Designing a minibinder against yeast Altered inheritance of mitochondria protein 1

The target is Altered inheritance of mitochondria protein 1 from Saccharomycetales yeasts, possibly a single domain of it. Its binding site is a stretch of beta sheet flanked by helices and loops.

Target sequence: MFRSLARKLPQARLGRRFLSSDMDEYETMIYKKLAQELEPSNLSVRDISGGCGSMFAINIESPKFKGLPMIKQHRLVNELLKDEIAKWHGLQLKTKAKK

Starting minibinder, 64 residues: QKYVIIDVLIVEESPNTITFIVDLYDRENDEPLEVLYLFKRKPGESEEEIIREFIRELREFLEQ

In silico complex, binder last:
Amino acid sequence: MFRSLARKLPQARLGRRFLSSDMDEYETMIYKKLAQELEPSNLSVRDISGGCGSMFAINIESPKFKGLPMIKQHRLVNELLKDEIAKWHGLQLKTKAKK
Amino acid sequence: QKYVIIDVLIVEESPNTITFIVDLYDRENDEPLEVLYLFKRKPGESEEEIIREFIRELREFLEQ
């Protein structure tokens, strides 16, 4: 007479955004290279070509830029990343000295 | 608008590379800033096409 019917309602599948993967492996490699060499106080690296890997925006603030005119700050980044920039179509670069 | 364009300088660094140096004024922080845009010419891409790409990217930056 007693029947035990255990029925679990299917839990709604949650669409998950990849919060911990805002940068892909390549962006992370670029980020780590800049972080190691320039010891920035602020750094972002983003593919702005919709994930095609052809256009990057880099924003970097570093004490290593102290006392440099902006053209030399840009040159430091460009020389450090020259092999990678050679593969890209374009770069948007913003630098700032940190005191 | 957060930024005001002060000047744009075009530098042709090589046959395949065009650089735009954009001088802006940041009204929120009340300070100047400079942004570099570097473009590598795609095969068959004209300078006018690169300028059009630059204008699109700059507009997106200014609208953030």

The binder's third strand pairs with the target backbone at His89, Leu91 and Leu93. All structures and binding outcomes here are computed, and none is measured. Each mutant is made from the reference, meaning the best design so far, and compared with it. Residues belong to the binder unless marked as the target's.

1. What does Glu45→Gln, at a loop residue that grazes target His89, do to binding? Result: It greatly impairs predicted binding. The mutant has no reliable pose. The negative charge may matter, though so faint a contact hardly explains the loss.

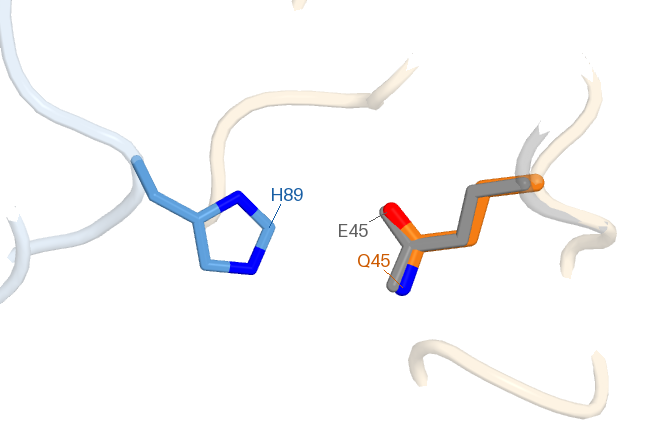
Glu45→Gln laid onto the earlier pose near target His89, with the old side chain gray, the new one orange and the target blue. These views use one predicted model apiece and draw its polar contacts as dashes; the text goes by what most predictions agree on, which may be fewer bonds.

2. Glu31, in the third strand, forms a salt bridge with target Lys96, and Glu45 brushes target His89. Is the binder worse after Glu31→Trp + Glu45→Val? Result: Yes, it is predicted to bind far worse. Trp31 rests against target Lys96, Val45 makes no lasting contact, and the shifted pose costs Lys40 a backbone hydrogen bond to target His89. Losing either acid could be responsible.

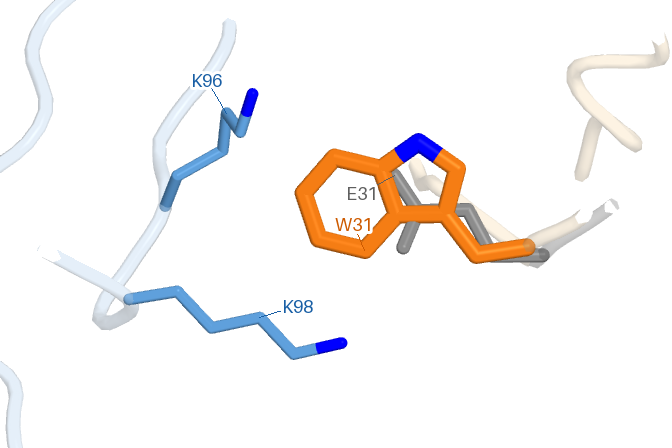
Glu31→Trp with target Lys96 and Lys98.

3. Phe39, in the third strand, lies against target Met55 and His89. What is the consequence of Phe39→Tyr? Result: Sharply reduced binding is predicted. No dependable pose emerges, perhaps because the added hydroxyl is hard to accommodate in this packing.

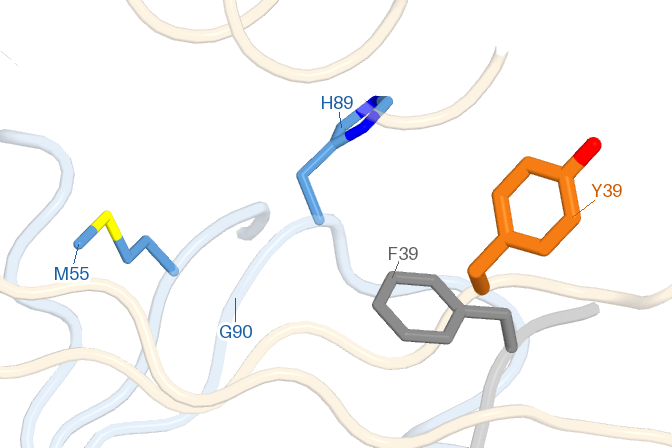
Phe39→Tyr with target Met55, His89 and Gly90.

4. What is the likely effect of Leu33→Ile, at a strand residue resting on target Lys94? Result: A predicted gain in binding, and this mutant becomes the reference. Ile33 keeps that contact as the pose shifts. Beta-branched side chains favor strands, so isoleucine may steady this one.

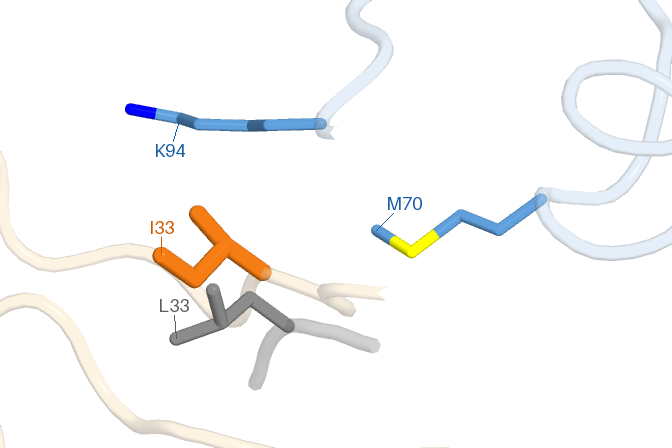
Leu33→Ile with target Met70 and Lys94.

5. Leu36 nestles against target His74 and Leu93 and pairs with the latter's backbone, while Glu45 skims target His89. Would Leu36→Ile + Glu45→Asp be preferred over the reference? Result: No, the reference is predicted to bind far better. The mutant cannot be placed with confidence. Altered branching or the shorter acid might be at fault, but their effects are not separated.

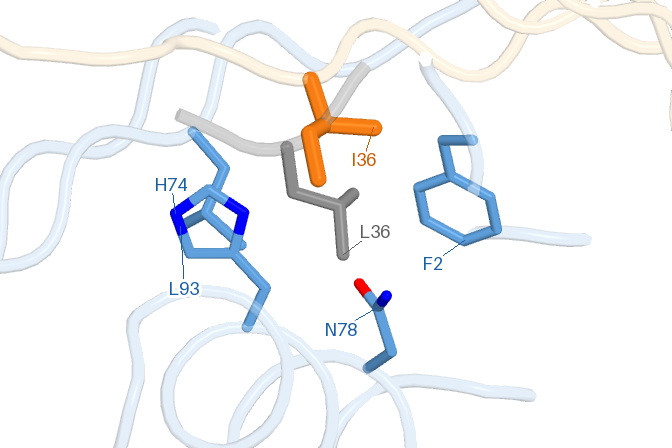
Leu36→Ile with target His74, Asn78 and Leu93.

6. Tyr37, in the third strand, lies against target Gln92 and hydrogen-bonds to it. What does Tyr37→Gln do to binding? Result: It severely impairs modelled binding. Gln37 keeps both interactions, and Phe61 settles against target Gln92 in a shifted pose. The contacts do not explain the loss, though the aromatic ring may help support the strand.

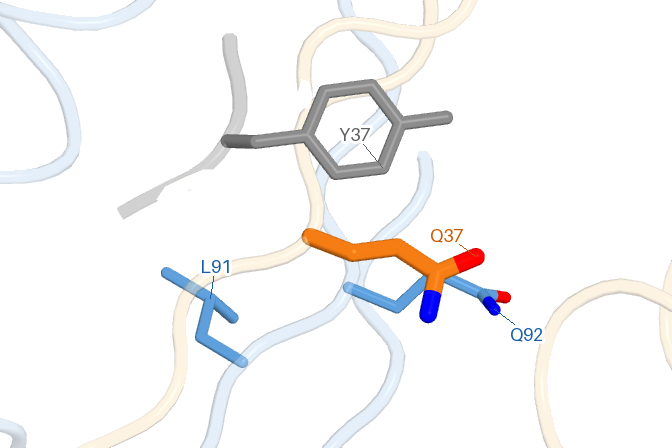
Tyr37→Gln with target Leu91 and Gln92.

7. Is the binder worse after Phe61→Ile, at a helix residue that only just reaches target Gln92? Result: Yes, its computed binding is much worse. Ile61 has no persistent target contact, and Ile33 loses its packing against target Lys94. The ring may brace the binder's helix against its sheet.

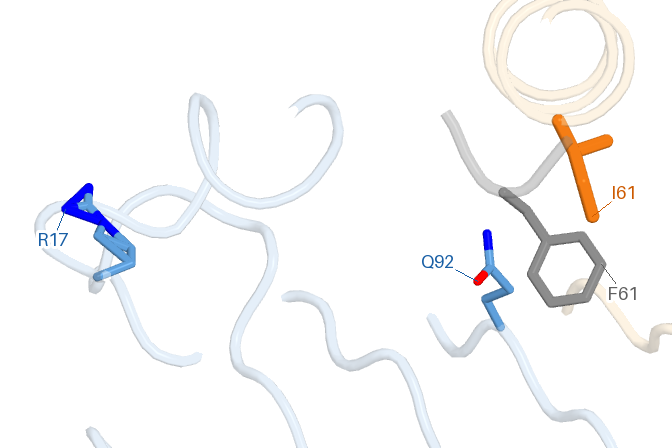
Phe61→Ile with target Arg17 and Gln92.

8. Glu57, in the helix, lightly touches target Ile48 and Met55. What follows from Glu57→Trp? Result: Greatly reduced binding is predicted. No trustworthy pose is found. These target neighbors are nonpolar, but tryptophan's double ring may be too bulky for the space.

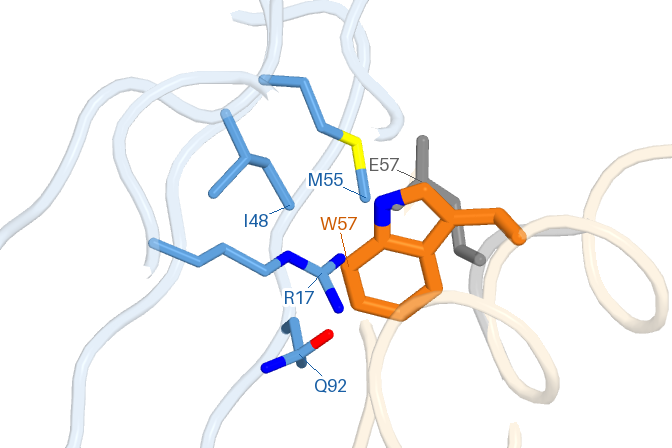
Glu57→Trp laid onto the earlier pose, with target Ile48, Met55 and Gln92.

9. Lys40, in the third strand, hydrogen-bonds to the backbone of target Ile85 and Ala86 and holds target His89 through packing and backbone hydrogen bonds. Phe61 grazes target Gln92. What is the likely effect of Lys40→Arg + Phe61→Gln? Result: A large predicted loss in binding. Arg40 keeps its hold on target His89, packs against target Ala86, and trades the bond to target Ile85 for one to target Trp88. Gln61 makes no stable contact, the pose moves, and Tyr37 loses its hydrogen bond to target Gln92. Either mutation might disturb the strand's alignment.

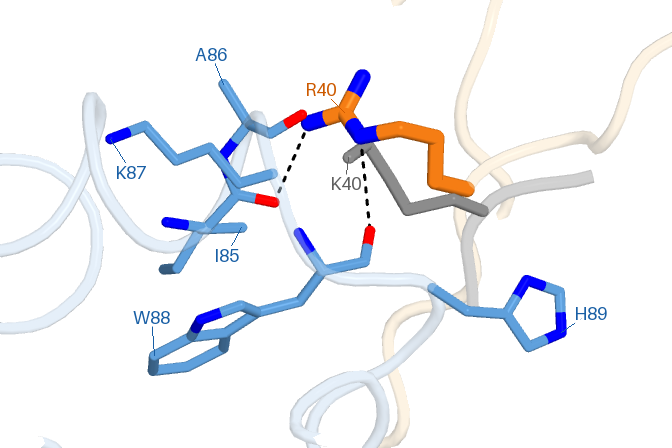
Lys40→Arg with target Ile85, Ala86, Trp88 and His89.

10. Leu36 sits against target His74 and Leu93, and Glu45 just reaches target His89. Would Leu36→His + Glu45→Thr be preferred over the reference? Result: No, the reference is expected to bind much better. The mutant finds no convincing pose. A polar ring may suit this packing poorly, but the lost acid could also account for the outcome.

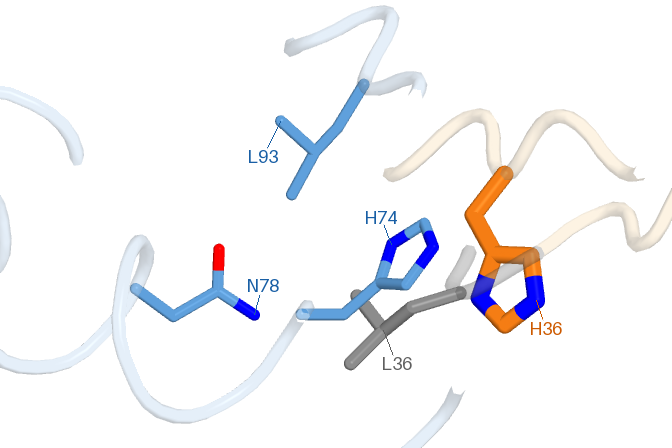
Leu36→His with target His74, Asn78 and Leu93.

11. What does Glu57→Tyr, at the helix position skimming target Ile48 and Met55, do to binding? Result: It improves predicted binding and is carried forward with Ile33. Tyr57 packs against both target residues. Its single ring probably covers this nonpolar patch better than a charged acid does, without tryptophan's bulk.

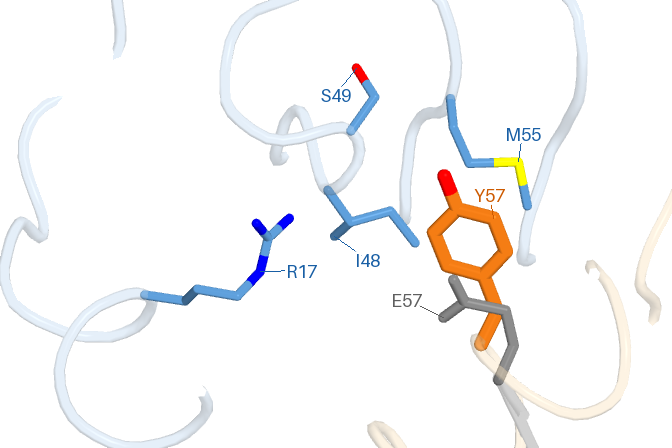
Glu57→Tyr with target Ile48, Ser49 and Met55.

12. Is the binder worse after Leu36→Glu, at the strand position lying against target His74 and Leu93? Result: Yes, it is predicted to bind worse. Glu36 hydrogen-bonds to target His74 and Asn78, still packs against the histidine and keeps its backbone pairing, but no longer packs against target Leu93. The new bonds probably do not repay the lost nonpolar contact and the cost of partly burying a charge.

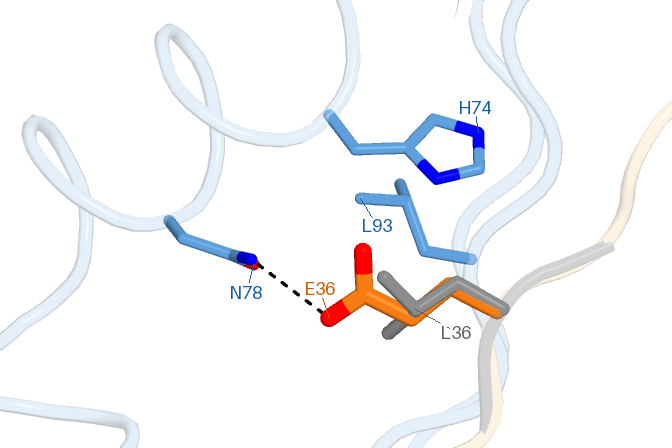
Leu36→Glu with target His74, Asn78 and Leu93.

13. Arg41 lies in a loop and has no lasting target contact. What is the consequence of Arg41→Phe? Result: Much reduced binding is computed. The pose becomes uncertain. Contacts offer no explanation, though the arginine may support the binder's own loop.

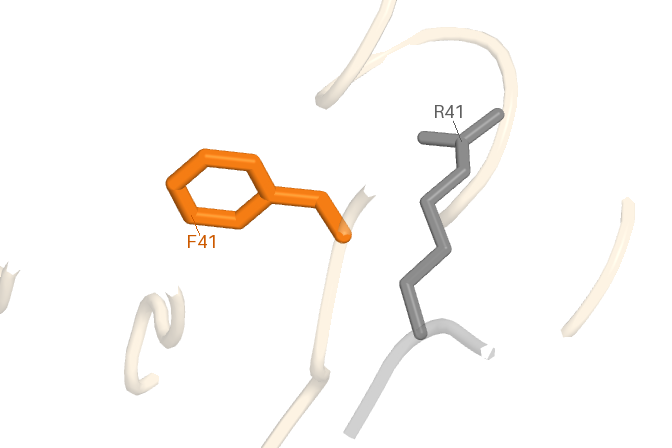
Arg41→Phe, with no target residue near enough to draw.

14. What is the likely effect of Leu38→Ser, at a strand residue whose backbone pairs with target Leu91? Result: A large loss in modelled binding. Ser38 keeps the pairing, but the pose shifts and Lys40 loses its hydrogen bond to target Ala86. Leucine's nonpolar bulk may help seat the strand.

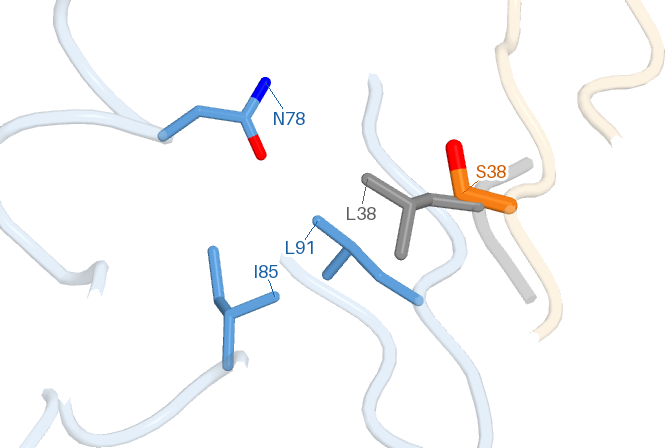
Leu38→Ser with target Asn78, Ile85 and Leu91.

15. Glu63, near the end of the helix, has no consistent target contact. Would Glu63→Pro be preferred over the reference? Result: No, the reference is predicted to bind far better. The mutant has no reliable pose. Proline may disrupt the helix, as no lost side-chain contact with the target explains the drop.

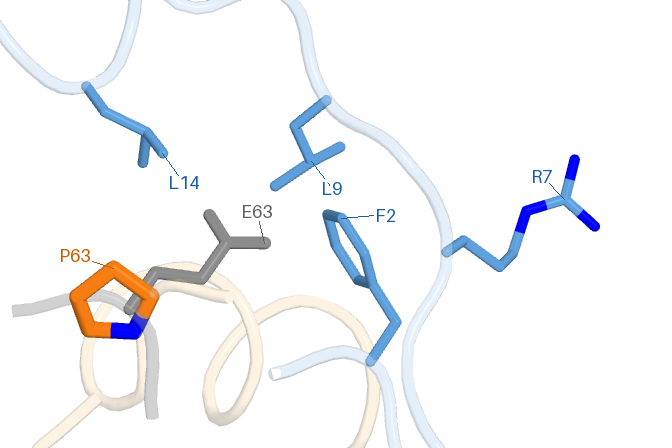
Glu63→Pro laid onto the earlier pose, with target Phe2, Arg7, Leu9 and Leu14.

16. What does Lys42→Tyr, at a loop residue resting on target His89, do to binding? Result: It has no real predicted effect, so the reference stays. Tyr42 makes no steady contact, the pose moves, and Lys40 loses a backbone hydrogen bond to target His89. The packing supplied by Lys42 appears dispensable.

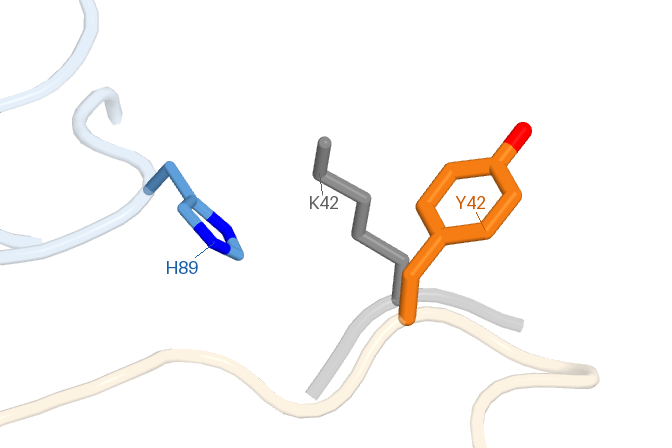
Lys42→Tyr with target His89.

17. Lys42 leans on target His89, while Ile55, in the helix, has no lasting target contact. Is the binder worse after Lys42→Gln + Ile55→Phe? Result: No, it is predicted to bind better, and both mutations join the reference. Gln42 keeps the packing, and Phe55 has no stable target contact. As the pose shifts, target His89 gains a hydrogen bond from Glu45 but loses its contacts with Glu53 and a backbone hydrogen bond from Lys40. Repacking within the binder may contribute, but this mutant alone cannot assign the credit.

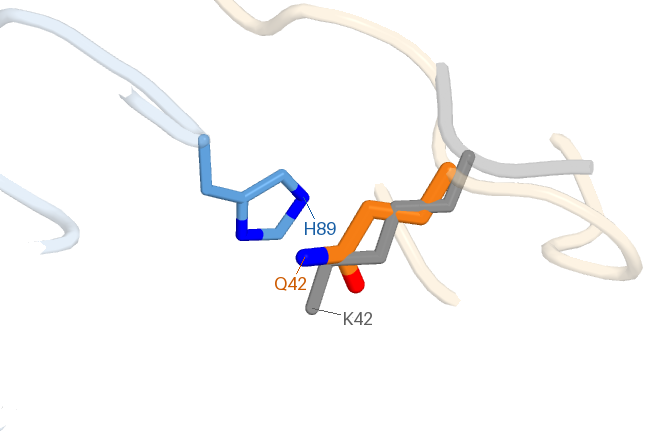
Lys42→Gln with target His89, the old binder laid onto the new pose.

18. What follows from Gln42→Tyr, at the loop position lying against target His89? Result: Essentially unaltered binding is predicted, and Gln42 stays. Tyr42 keeps the packing, and Lys40 regains a backbone hydrogen bond to target His89. Tyrosine's match with both lysine and glutamine suggests, indirectly, that the previous gain owes more to Phe55.

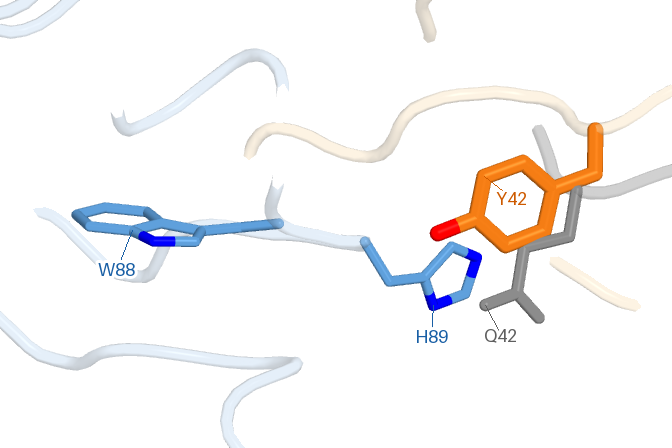
Gln42→Tyr with target Trp88 and His89.

The best design overall is mutant 17, which carries Leu33→Ile + Lys42→Gln + Ile55→Phe + Glu57→Tyr. It is predicted to bind far better than the starting design, and its interface is modelled with confidence.

Final sequence: QKYVIIDVLIVEESPNTITFIVDLYDRENDEPIEVLYLFKRQPGESEEEIIREFFRYLREFLEQ

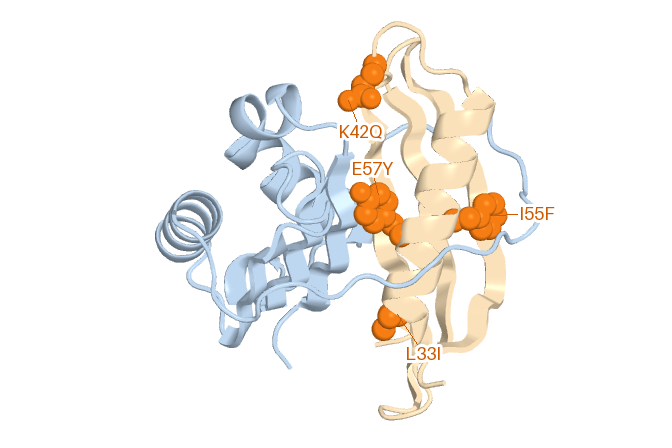
The final complex, with the target pale blue, the binder pale orange and the side chains that differ from the start as orange spheres.

What does this target want from a binder? The predictions favor a strand whose positions 36, 38 and 40 pair with the backbone of target Leu93, Leu91 and His89. Along it, they favor beta-branched Ile33 against target Lys94, nonpolar leucines at 36 and 38, aromatic Tyr37 on target Gln92, and Phe39 on target Met55. The best design also retains the salt bridge from Glu31 to target Lys96 and the hydrogen bond from Lys40 to target Ala86, though neither binder residue is tested alone.

Beyond the strand, the predictions favor Tyr57 over target Ile48 and Met55, acidic Glu45 near target His89, and phenylalanine at 61 and possibly 55. Position 42 tolerates some variety. They argue against polar replacements for the leucines at 36 and 38, removing the ring at 37 or 61, adding a hydroxyl at 39, neutralizing Glu45, and placing tryptophan at 57, phenylalanine at 41 or proline at 63.